# Minibinder substitutions against a sunflower protein

The target is the reverse transcriptase zinc-binding domain-containing protein from Helianthus annuus.

Target sequence: MATPKLNLLIWRAFNEKLPTAKALRRRGVQIASEVCKVCGLSSESAKHVFVHCPFARLVWIQIWLWLKIPTRNHMESLKERMLDRRDWSRKKAKVIFAIYLSTTWNLWKNRNNKVFNSATTEVNKLLEEIKEETFDWISRRSKLQGVTWHEWRSFSVLDV

Starting binder sequence: MSESDKEVLSSLMSRIKERLASSSSSSETKRDIIYDAEVIVFILRESSKGKISRSALRKFMSAVEEAIKRRNDEDKKRVFDIMDKLLKAV

In silico complex, binder last:
Amino acid sequence: MATPKLNLLIWRAFNEKLPTAKALRRRGVQIASEVCKVCGLSSESAKHVFVHCPFARLVWIQIWLWLKIPTRNHMESLKERMLDRRDWSRKKAKVIFAIYLSTTWNLWKNRNNKVFNSATTEVNKLLEEIKEETFDWISRRSKLQGVTWHEWRSFSVLDV
Amino acid sequence: MSESDKEVLSSLMSRIKERLASSSSSSETKRDIIYDAEVIVFILRESSKGKISRSALRKFMSAVEEAIKRRNDEDKKRVFDIMDKLLKAV
């Protein structure tokens, strides 16, 4: 499911190696502001972009609503989130991990699009992109062959 | 504003109410309240189509900050009253 590009992104996020505004300013790069351009409320760090930004938090809340998974406030790092297996079956854990990868990737792409193109992406549009991307991944590679888009979009698939 | 946005607003407001009502004053609890309040502000700023003024959002954040700082029933009730008004306005 994961490509080398996505694995590198996750490793860089875990190790604070992404070029966020806060990281660049800490290294003396001249930037006008380290405030997150997506939310406008706090400094942009990797932890903010993926976890603590109100935009990111809204995206994750909506992902968990879609997956019918209760939230856990004590999981405040991206690494803790990506490695959480709860009591899921191996099949379910793999599917959820792929969805979490797509979510993380799309949060970073949205941040880049906002920073470099001044583009606005609504949370619902980003969620649809995540659902479509993961449907494509799962349909090609998964034991979930035969799953329809309607079943995937409503997440009515893993208990059968 | 979408139904899913209203559902999230209601869920976050209930969670803030629950945490403010608890006896915990840990820094983790205070941070969770602030983070939920920031998501509420973000939703209302982006999705209320101007029905909620920036002044009302600042009053909400100030009330939340006072309630976690002072932990008295009057400040908590003010937060609850403001959240009720915000939810009704959308």
């Amino acid at each position: 499911m994961a490509t080398p590009k996505l694995n590198l992104l996750i490793w860089r996020a875990f190790n604070e190696k992404l070029p966020t505004a806060k990281a660049l300013r800490r290294r003396g790069v001249q930037i006008a502001s380290e405030v997150c351009k997506v939310c406008g409320l706090s400094s942009e760090s990797a932890k903010h972009v993926f976890v603590h930004c109100p935009f990111a938090r809204l995206v994750w809340i909506q992902i968990w609503l879609w997956l019918k998974i209760p939230t856990r406030n004590h999981m405040e790092s991206l690494k803790e989130r990506m490695l959480d297996r709860r009591d899921w079956s191996r099949k379910k854990a793999k599917v959820i991990f792929a969805i979490y990868l797509s979510t993380t990737w799309n949060l970073w792409k949205n941040r880049n699009n906002k920073v470099f193109n001044s583009a606005t992406t609504e949370v619902n549009k980003l969620l649809e992109e995540i659902k479509e991307e993961t449907f494509d991944w799962i349909s090609r590679r998964s034991k979930l062959q035969g799953v329809t888009w309607h079943e995937w979009r409503s997440f009515s698939v893993l208990d059968v | 504003m979408s139904e899913s946005d209203k559902e999230v607003l209601s869920s976050l407001m209930s969670r803030i109410k629950e945490r403010l009502a608890s006896s915990s004053s840990s820094s983790e609890t205070k941070r969770d309240i602030i983070y939920d309040a920031e998501v509420i502000v973000f939703i209302l700023r982006e999705s209320s189509k101007g029905k909620i003024s920036r002044s009302a959002l600042r009053k909400f954040m100030s009330a939340v900050e006072e309630a976690i700082k002072r932990r008295n029933d009057e400040d908590k009730k003010r937060v609850f009253d403001i959240m009720d008004k915000l939810l009704k306005a959308v």

All structures and effects here are computed predictions, and none has been confirmed by experiment.

## Trial 1: V39F

V39, in the binder's second helix, rests against target R57 and L58. Is V39F predicted to improve binding, or is it a liability?

Result: Neither; it is about neutral, so the parent sequence stays. The larger ring also reaches target P54 and I61, but binder S4 and V8 lose their contacts. The gains and losses may cancel.

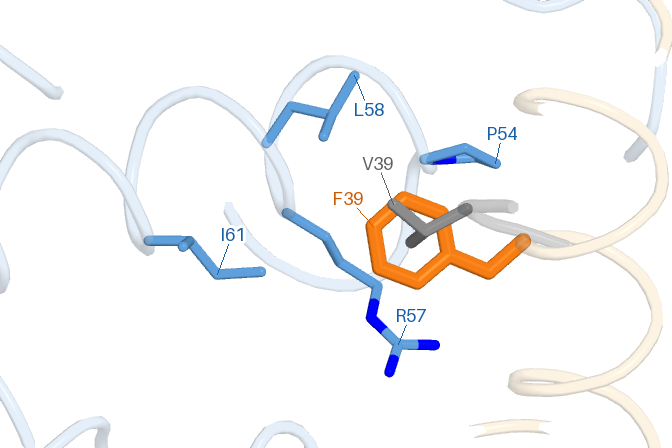
V39F beside target P54, R57, L58 and I61, with the old side chain gray, the new one orange and target residues blue. Dashes in these pictures mark polar contacts in a single prediction; only those that persist from model to model count as bonds in the text.

## Trial 2: S4P+R19L+F42I+R45M

In the binder's first helix, S4 hydrogen-bonds to target Q62 and R19 grazes target N73. In its second, F42 lies on target P54, F55 and L58, and R45 hydrogen-bonds to the target C39 backbone. Which word describes the predicted effect on binding?

Result: Decline. The drop is large, with no reliable bound structure, and the set is discarded. Losing an aromatic ring and hydrogen-bonding groups could explain it, though no substitution can be singled out.

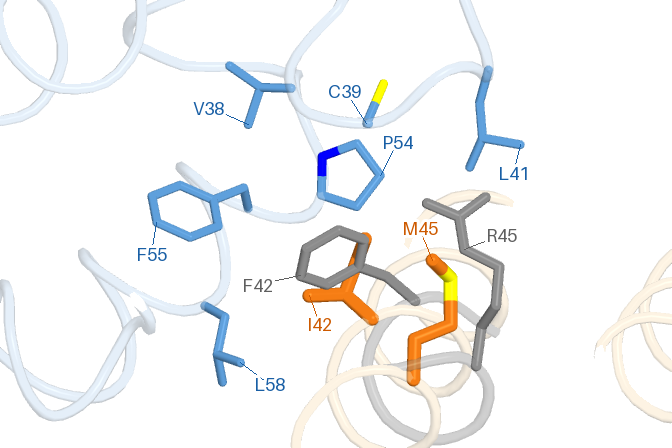
F42I and R45M with target C39, P54, F55 and L58.

## Trial 3: V8I

Binder V8, in the first helix, sits against target L58 and I61. Does V8I gain or lose predicted affinity?

Result: Neither; predicted affinity is roughly conserved, and valine stays. Isoleucine keeps target L58 and trades I61 for Q62 and L65. The extra carbon seems to shift the packing without improving it.

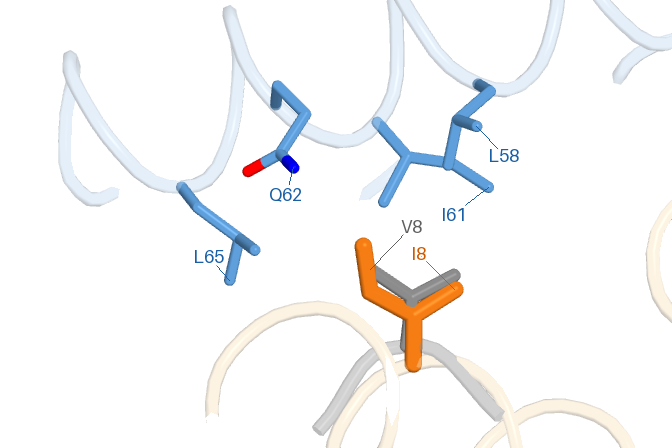
V8I with target L58, I61, Q62 and L65.

## Trial 4: S4A+L12M+Y35K+F42Y

Binder S4 bonds to target Q62, and binder L12 brushes target I61. On the second helix, Y35 leans on target R57 and F42 covers target P54, F55 and L58. Is this variant predicted to bind worse than the parent sequence?

Result: Yes, far worse, and it is dropped. The model cannot place it confidently. Lysine may repel target R57, or tyrosine's hydroxyl may suit the nonpolar patch poorly.

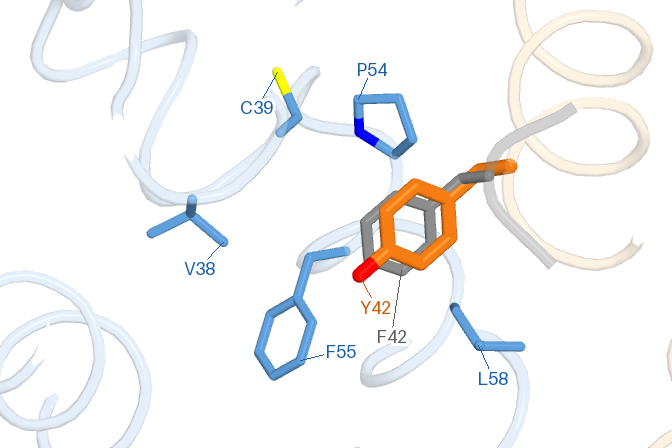
F42Y with target P54, F55 and L58.

## Trial 5: L12I+R19Y+Y35H+V39I

Binder L12 and R19 lightly touch target I61 and N73, respectively. Binder Y35 and V39 both meet target R57, and V39 also meets L58. Are these substitutions a predicted improvement or a liability?

Result: They are a severe predicted liability and are not kept. The binding arrangement becomes uncertain. Position 39 tolerates phenylalanine, so added bulk there is an unlikely explanation, but the cause is unresolved.

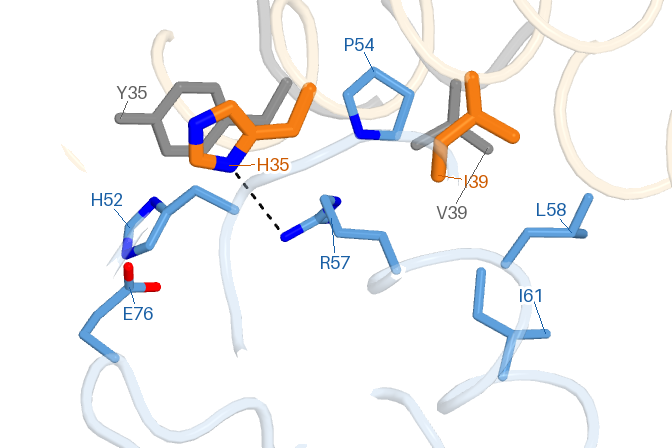
V39I and Y35H with target H52, P54, R57 and L58.

## Trial 6: E7W+V8W+L12D

Along the binder's first helix, E7 skims target L65, V8 contacts target L58 and I61, and L12 just reaches I61. What is the expected consequence for binding?

Result: Decline. It is steep, leaving no dependable complex, and the parent sequence stands. Two tryptophans may crowd the interface, while aspartate would put a charge beside nonpolar target I61.

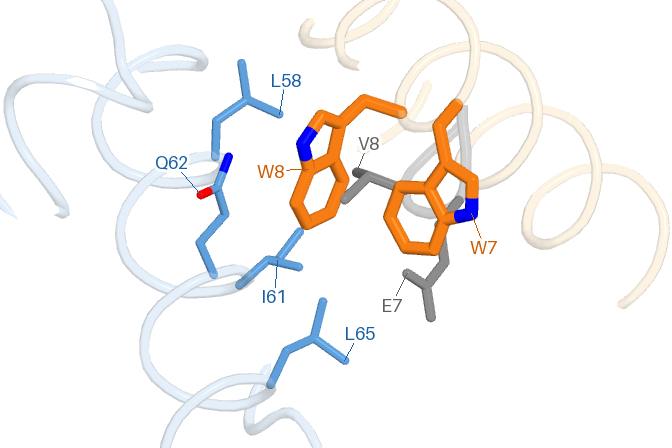
V8W and E7W with target L58, I61, Q62 and L65.

## Trial 7: E7Y

Binder E7 makes only glancing contact with target L65. Does the E7Y variant gain or lose predicted affinity?

Result: It gains predicted affinity and becomes the parent sequence. Y7 settles against target L65, probably because a ring suits leucine better than a carboxylate does. Target R57 also gains a salt bridge with binder E38 and a hydrogen bond to the binder Y35 backbone. Both appear with the neutral V8I too, so the ring is the likelier cause.

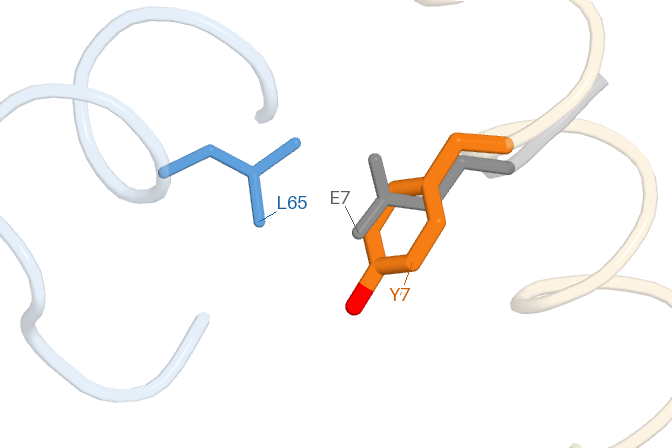
E7Y with target L65.

## Trial 8: D5E+L12Y+E38H

Binder D5 grazes target Q62 and N124, binder L12 grazes target I61, and binder E38 pairs with target R57. Is the variant's modelled binding worse than that of the parent sequence?

Result: Yes, much worse, so it is set aside. No trustworthy bound structure emerges. Histidine gives up the negative charge facing target R57, a plausible cost that cannot be separated from the other substitutions.

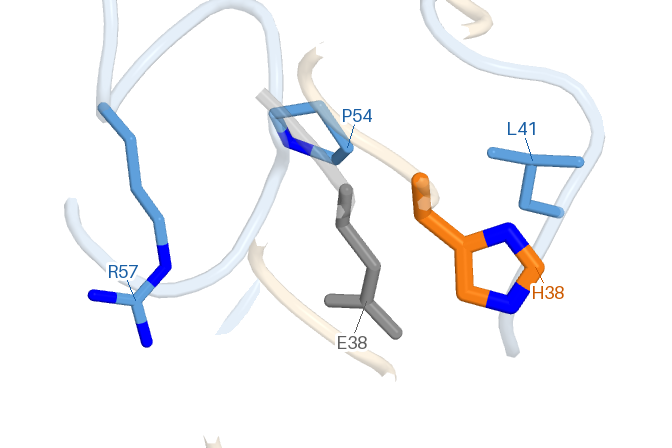
E38H with target L41, P54 and R57.

## Trial 9: V39S

Binder V39 supplies nonpolar contact with target R57 and L58. Is V39S expected to improve binding, or is it a liability?

Result: It is a major predicted liability, and valine stays. The binder's placement becomes uncertain. Serine is smaller and polar, and this parent sequence may have too little packing elsewhere to spare the valine.

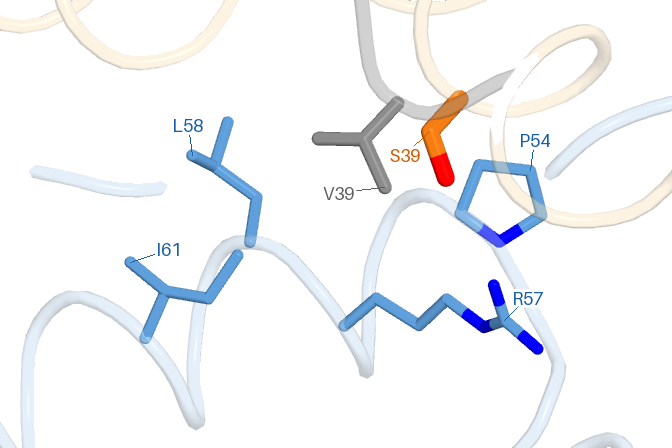
V39S with target P54, R57, L58 and I61.

## Trial 10: I43V

Binder I43, one helical turn beyond V39, presses on target L58. What verdict sums up the predicted effect of I43V on binding?

Result: Decline. The substitution is not kept. Valine still touches target L58, so the contacts do not explain the loss, though a shorter side chain may fit less snugly.

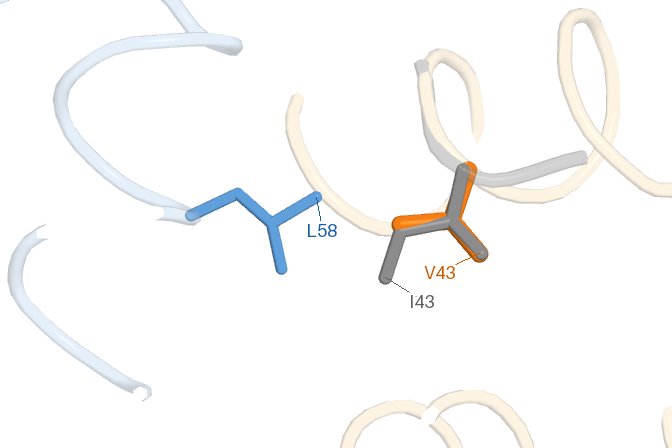
I43V with target L58.

## Trial 11: L12Q+R15K+E38R

Binder L12 brushes target I61, binder R15 hydrogen-bonds to target T71, and binder E38 forms a salt bridge with target R57. Is affinity predicted to rise or fall?

Result: Predicted affinity falls sharply, with no convincing bound arrangement, and the set is discarded. Reversing the charge opposite target R57 is one suspect, and placing polar glutamine by target I61 is another.

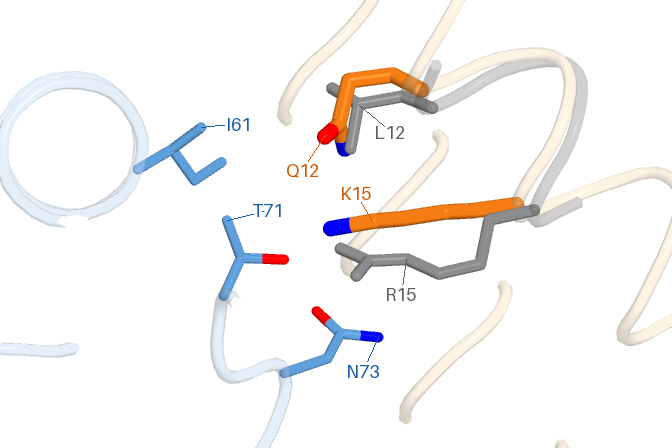
R15K and L12Q, with the variant laid onto the earlier design's pose, near target I61, T71 and N73.

## Trial 12: V8T+R15T+R31W

Binder V8 now rests on target I61, binder R15 bonds to target T71, and R31, in the binder's second helix, lies against target M75. Is this variant a worse predicted binder than the parent sequence?

Result: Yes, by a wide margin, and it is dropped. The model finds no secure placement. Threonine adds polarity at position 8 and shortens the reach of position 15, and either might contribute, as might the bulky tryptophan.

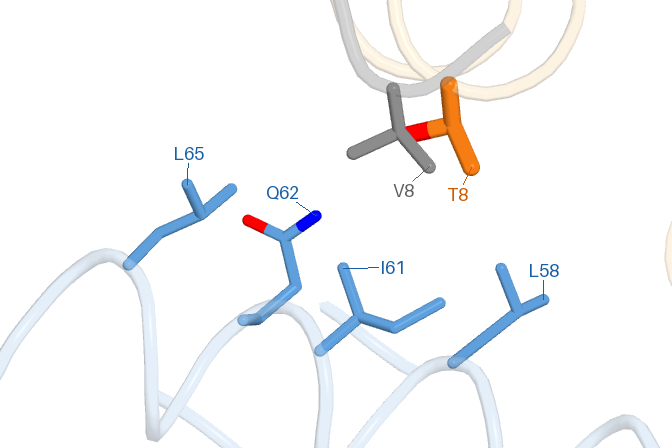
V8T with target L58, I61, Q62 and L65.

## Trial 13: V8I+L12F+S14A

In the binder's first helix, V8 packs against target I61, L12 hardly reaches it, and S14 has no stable target contact. Does this set improve predicted binding, or is it a liability?

Result: It improves predicted binding, and all three substitutions carry forward. F12 lies on target I61, while I8 only skims target L58 and Q62 and A14 makes no steady contact.

The interface also rearranges. Binder D36 pairs with target R57, binder E38 meets target L41, and binder R15 sits near the like charge of R57. Binder S4, Y7 and R15 lose their holds on target Q62, L65 and T71, respectively. The new ring plausibly outweighs these losses, but this trial does not isolate it.

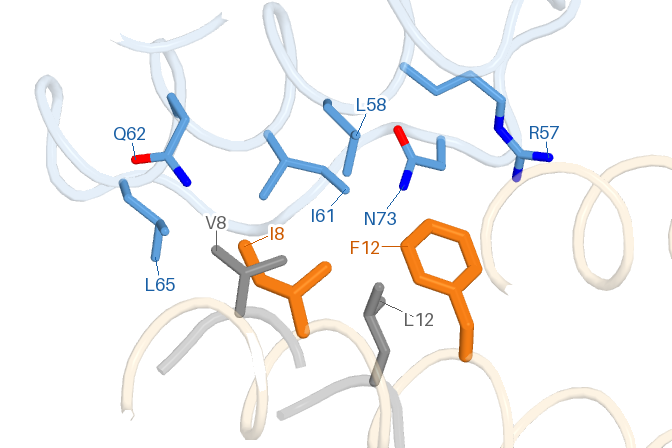
V8I and L12F with target R57, L58, I61 and Q62.

## Trial 14: F12D

Binder F12 covers target I61. What does F12D do to modelled binding?

Result: Decline. The loss is large, so phenylalanine stays. Aspartate makes no lasting target contact, and renewed contacts from binder S4 and I8 do not compensate. This suggests that target I61 needs a nonpolar partner here.

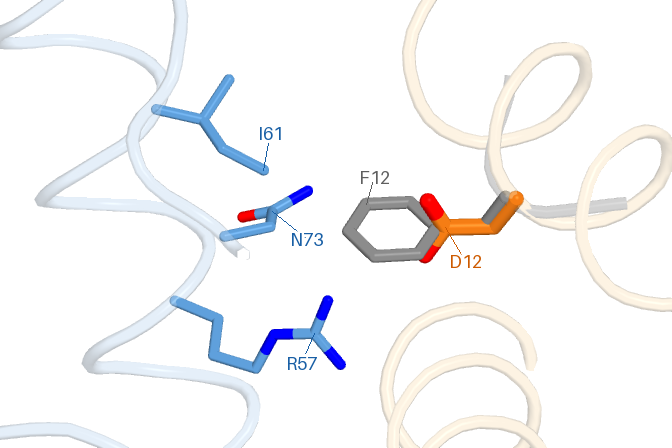
F12D with target R57, I61 and N73.

## Trial 15: D36N

D36, in the binder's second helix, forms a salt bridge with target R57. Does D36N gain or lose computed affinity?

Result: It loses computed affinity, and aspartate stays. Asparagine only grazes target R57. Since the two side chains are similar in size, charge probably makes the difference, despite new contacts elsewhere such as a salt bridge from binder R31 to target E76.

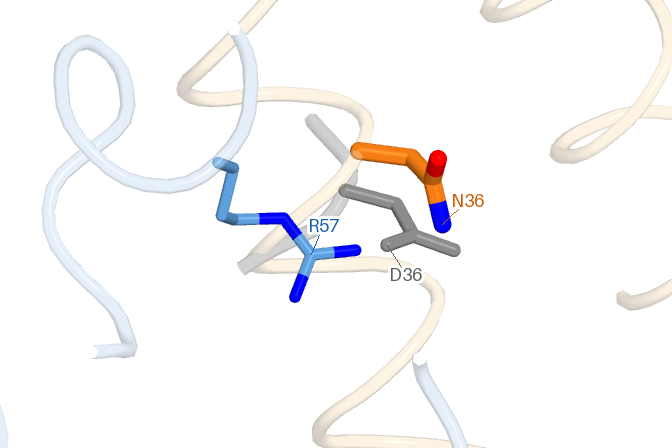
D36N with target R57.

## Trial 16: V39S

In the current parent sequence, binder V39 touches target P54, R57 and L58. Is the V39S variant predicted to be worse at binding?

Result: No, it is better, and it becomes the parent sequence. S39 hydrogen-bonds to target R57. The same substitution does badly in trial 9, before V8I+L12F+S14A. With F12 packing and D36 holding the arginine, the binder can perhaps afford to exchange nonpolar contact for a hydrogen bond.

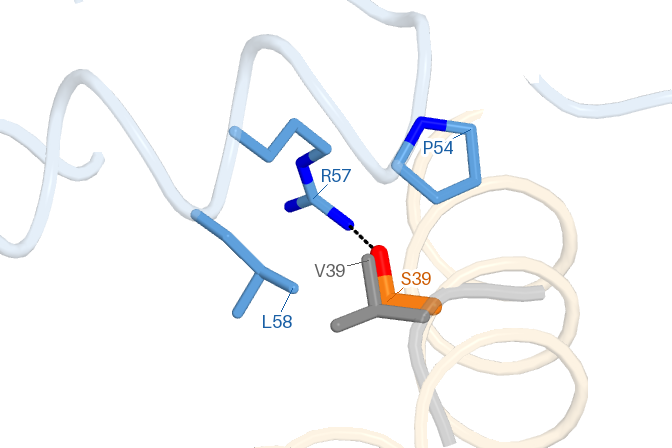
V39S with target P54, R57 and L58.

## Trial 17: I43V+S47Y+E65R

Binder I43 contacts target L58. Neither S47, further along the binder's second helix, nor E65, in its third, steadily touches the target. Is the set a predicted improvement or a liability?

Result: It improves predicted binding and is kept. V43 stays on target L58, Y47 brushes target L58 and V123, and R65 remains out of contact. Binder F12 also reaches L58, while binder R15 loses a hydrogen bond to target N73. Since I43V alone is unfavorable in trial 10, its companions or the changed background may offset it.

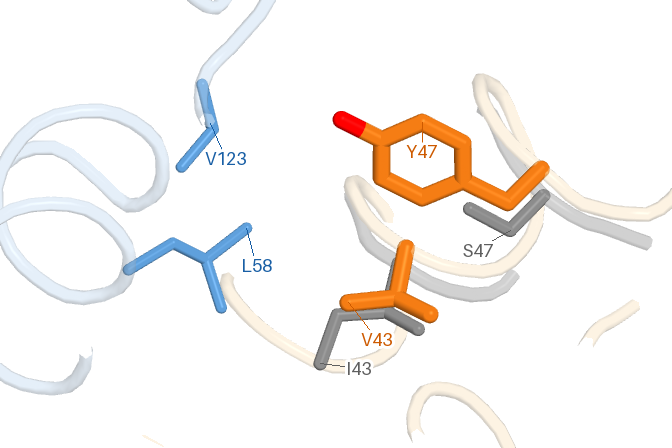
I43V and S47Y with target L58 and V123.

## Trial 18: E28L+D32R+M61L+S62A

Binder E28 and D32, in the second helix, and M61 and S62, in the third, all lack steady target contacts. Which word describes the predicted effect of this set on binding?

Result: Improvement. All four substitutions carry forward. R32 lies against target E76, forms a salt bridge with it and hydrogen-bonds to the target H74 backbone. Binder L28 grazes E76, binder Y35 packs against target R57 again, and binder L61 and A62 make no steady contact. Replacing two acids near E76 with a leucine and an arginine probably helps, though no substitution is tested alone.

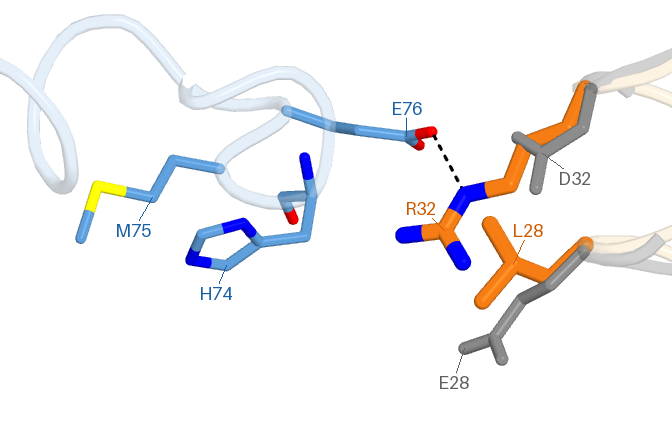
D32R and E28L with target H74, M75 and E76.

## What this target wants from a binder

The best design comes from trial 18. It has a confidently modelled interface and far better predicted binding than the start.

Final binder sequence: MSESDKYILSSFMARIKERLASSSSSSLTKRRIIYDAESIVFVLREYSKGKISRSALRKFLAAVREAIKRRNDEDKKRVFDIMDKLLKAV

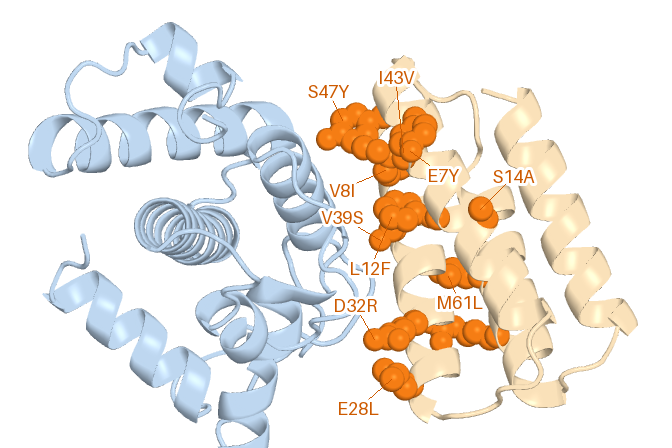
The final complex, with the target pale blue, the binder pale orange and side chains that differ from the start as orange spheres.

The predictions favor nonpolar cover for the target's helical patch. Binder F12 lies on target L58 and I61, binder F42 on target C39, P54, F55 and L58, and binder V43 on L58. Position 42 is never changed alone, so its importance is inferred mainly from its contacts.

Around target R57, they favor an acid at binder position 36, with the ring of Y35 alongside. A small hydrogen-bonding side chain at position 39 is favored only in the later background that includes F12.

At the edges, the favored design uses arginines to reach target loops: binder R32 to H74 and E76, and binder R45 to the C39 backbone. Binder E38 and V41 rest on target L41, and E38 also hydrogen-bonds to target S42.

The predictions argue against an acid at binder position 12, against neutralizing position 36, and against shrinking positions 39 or 43 without support elsewhere in the interface.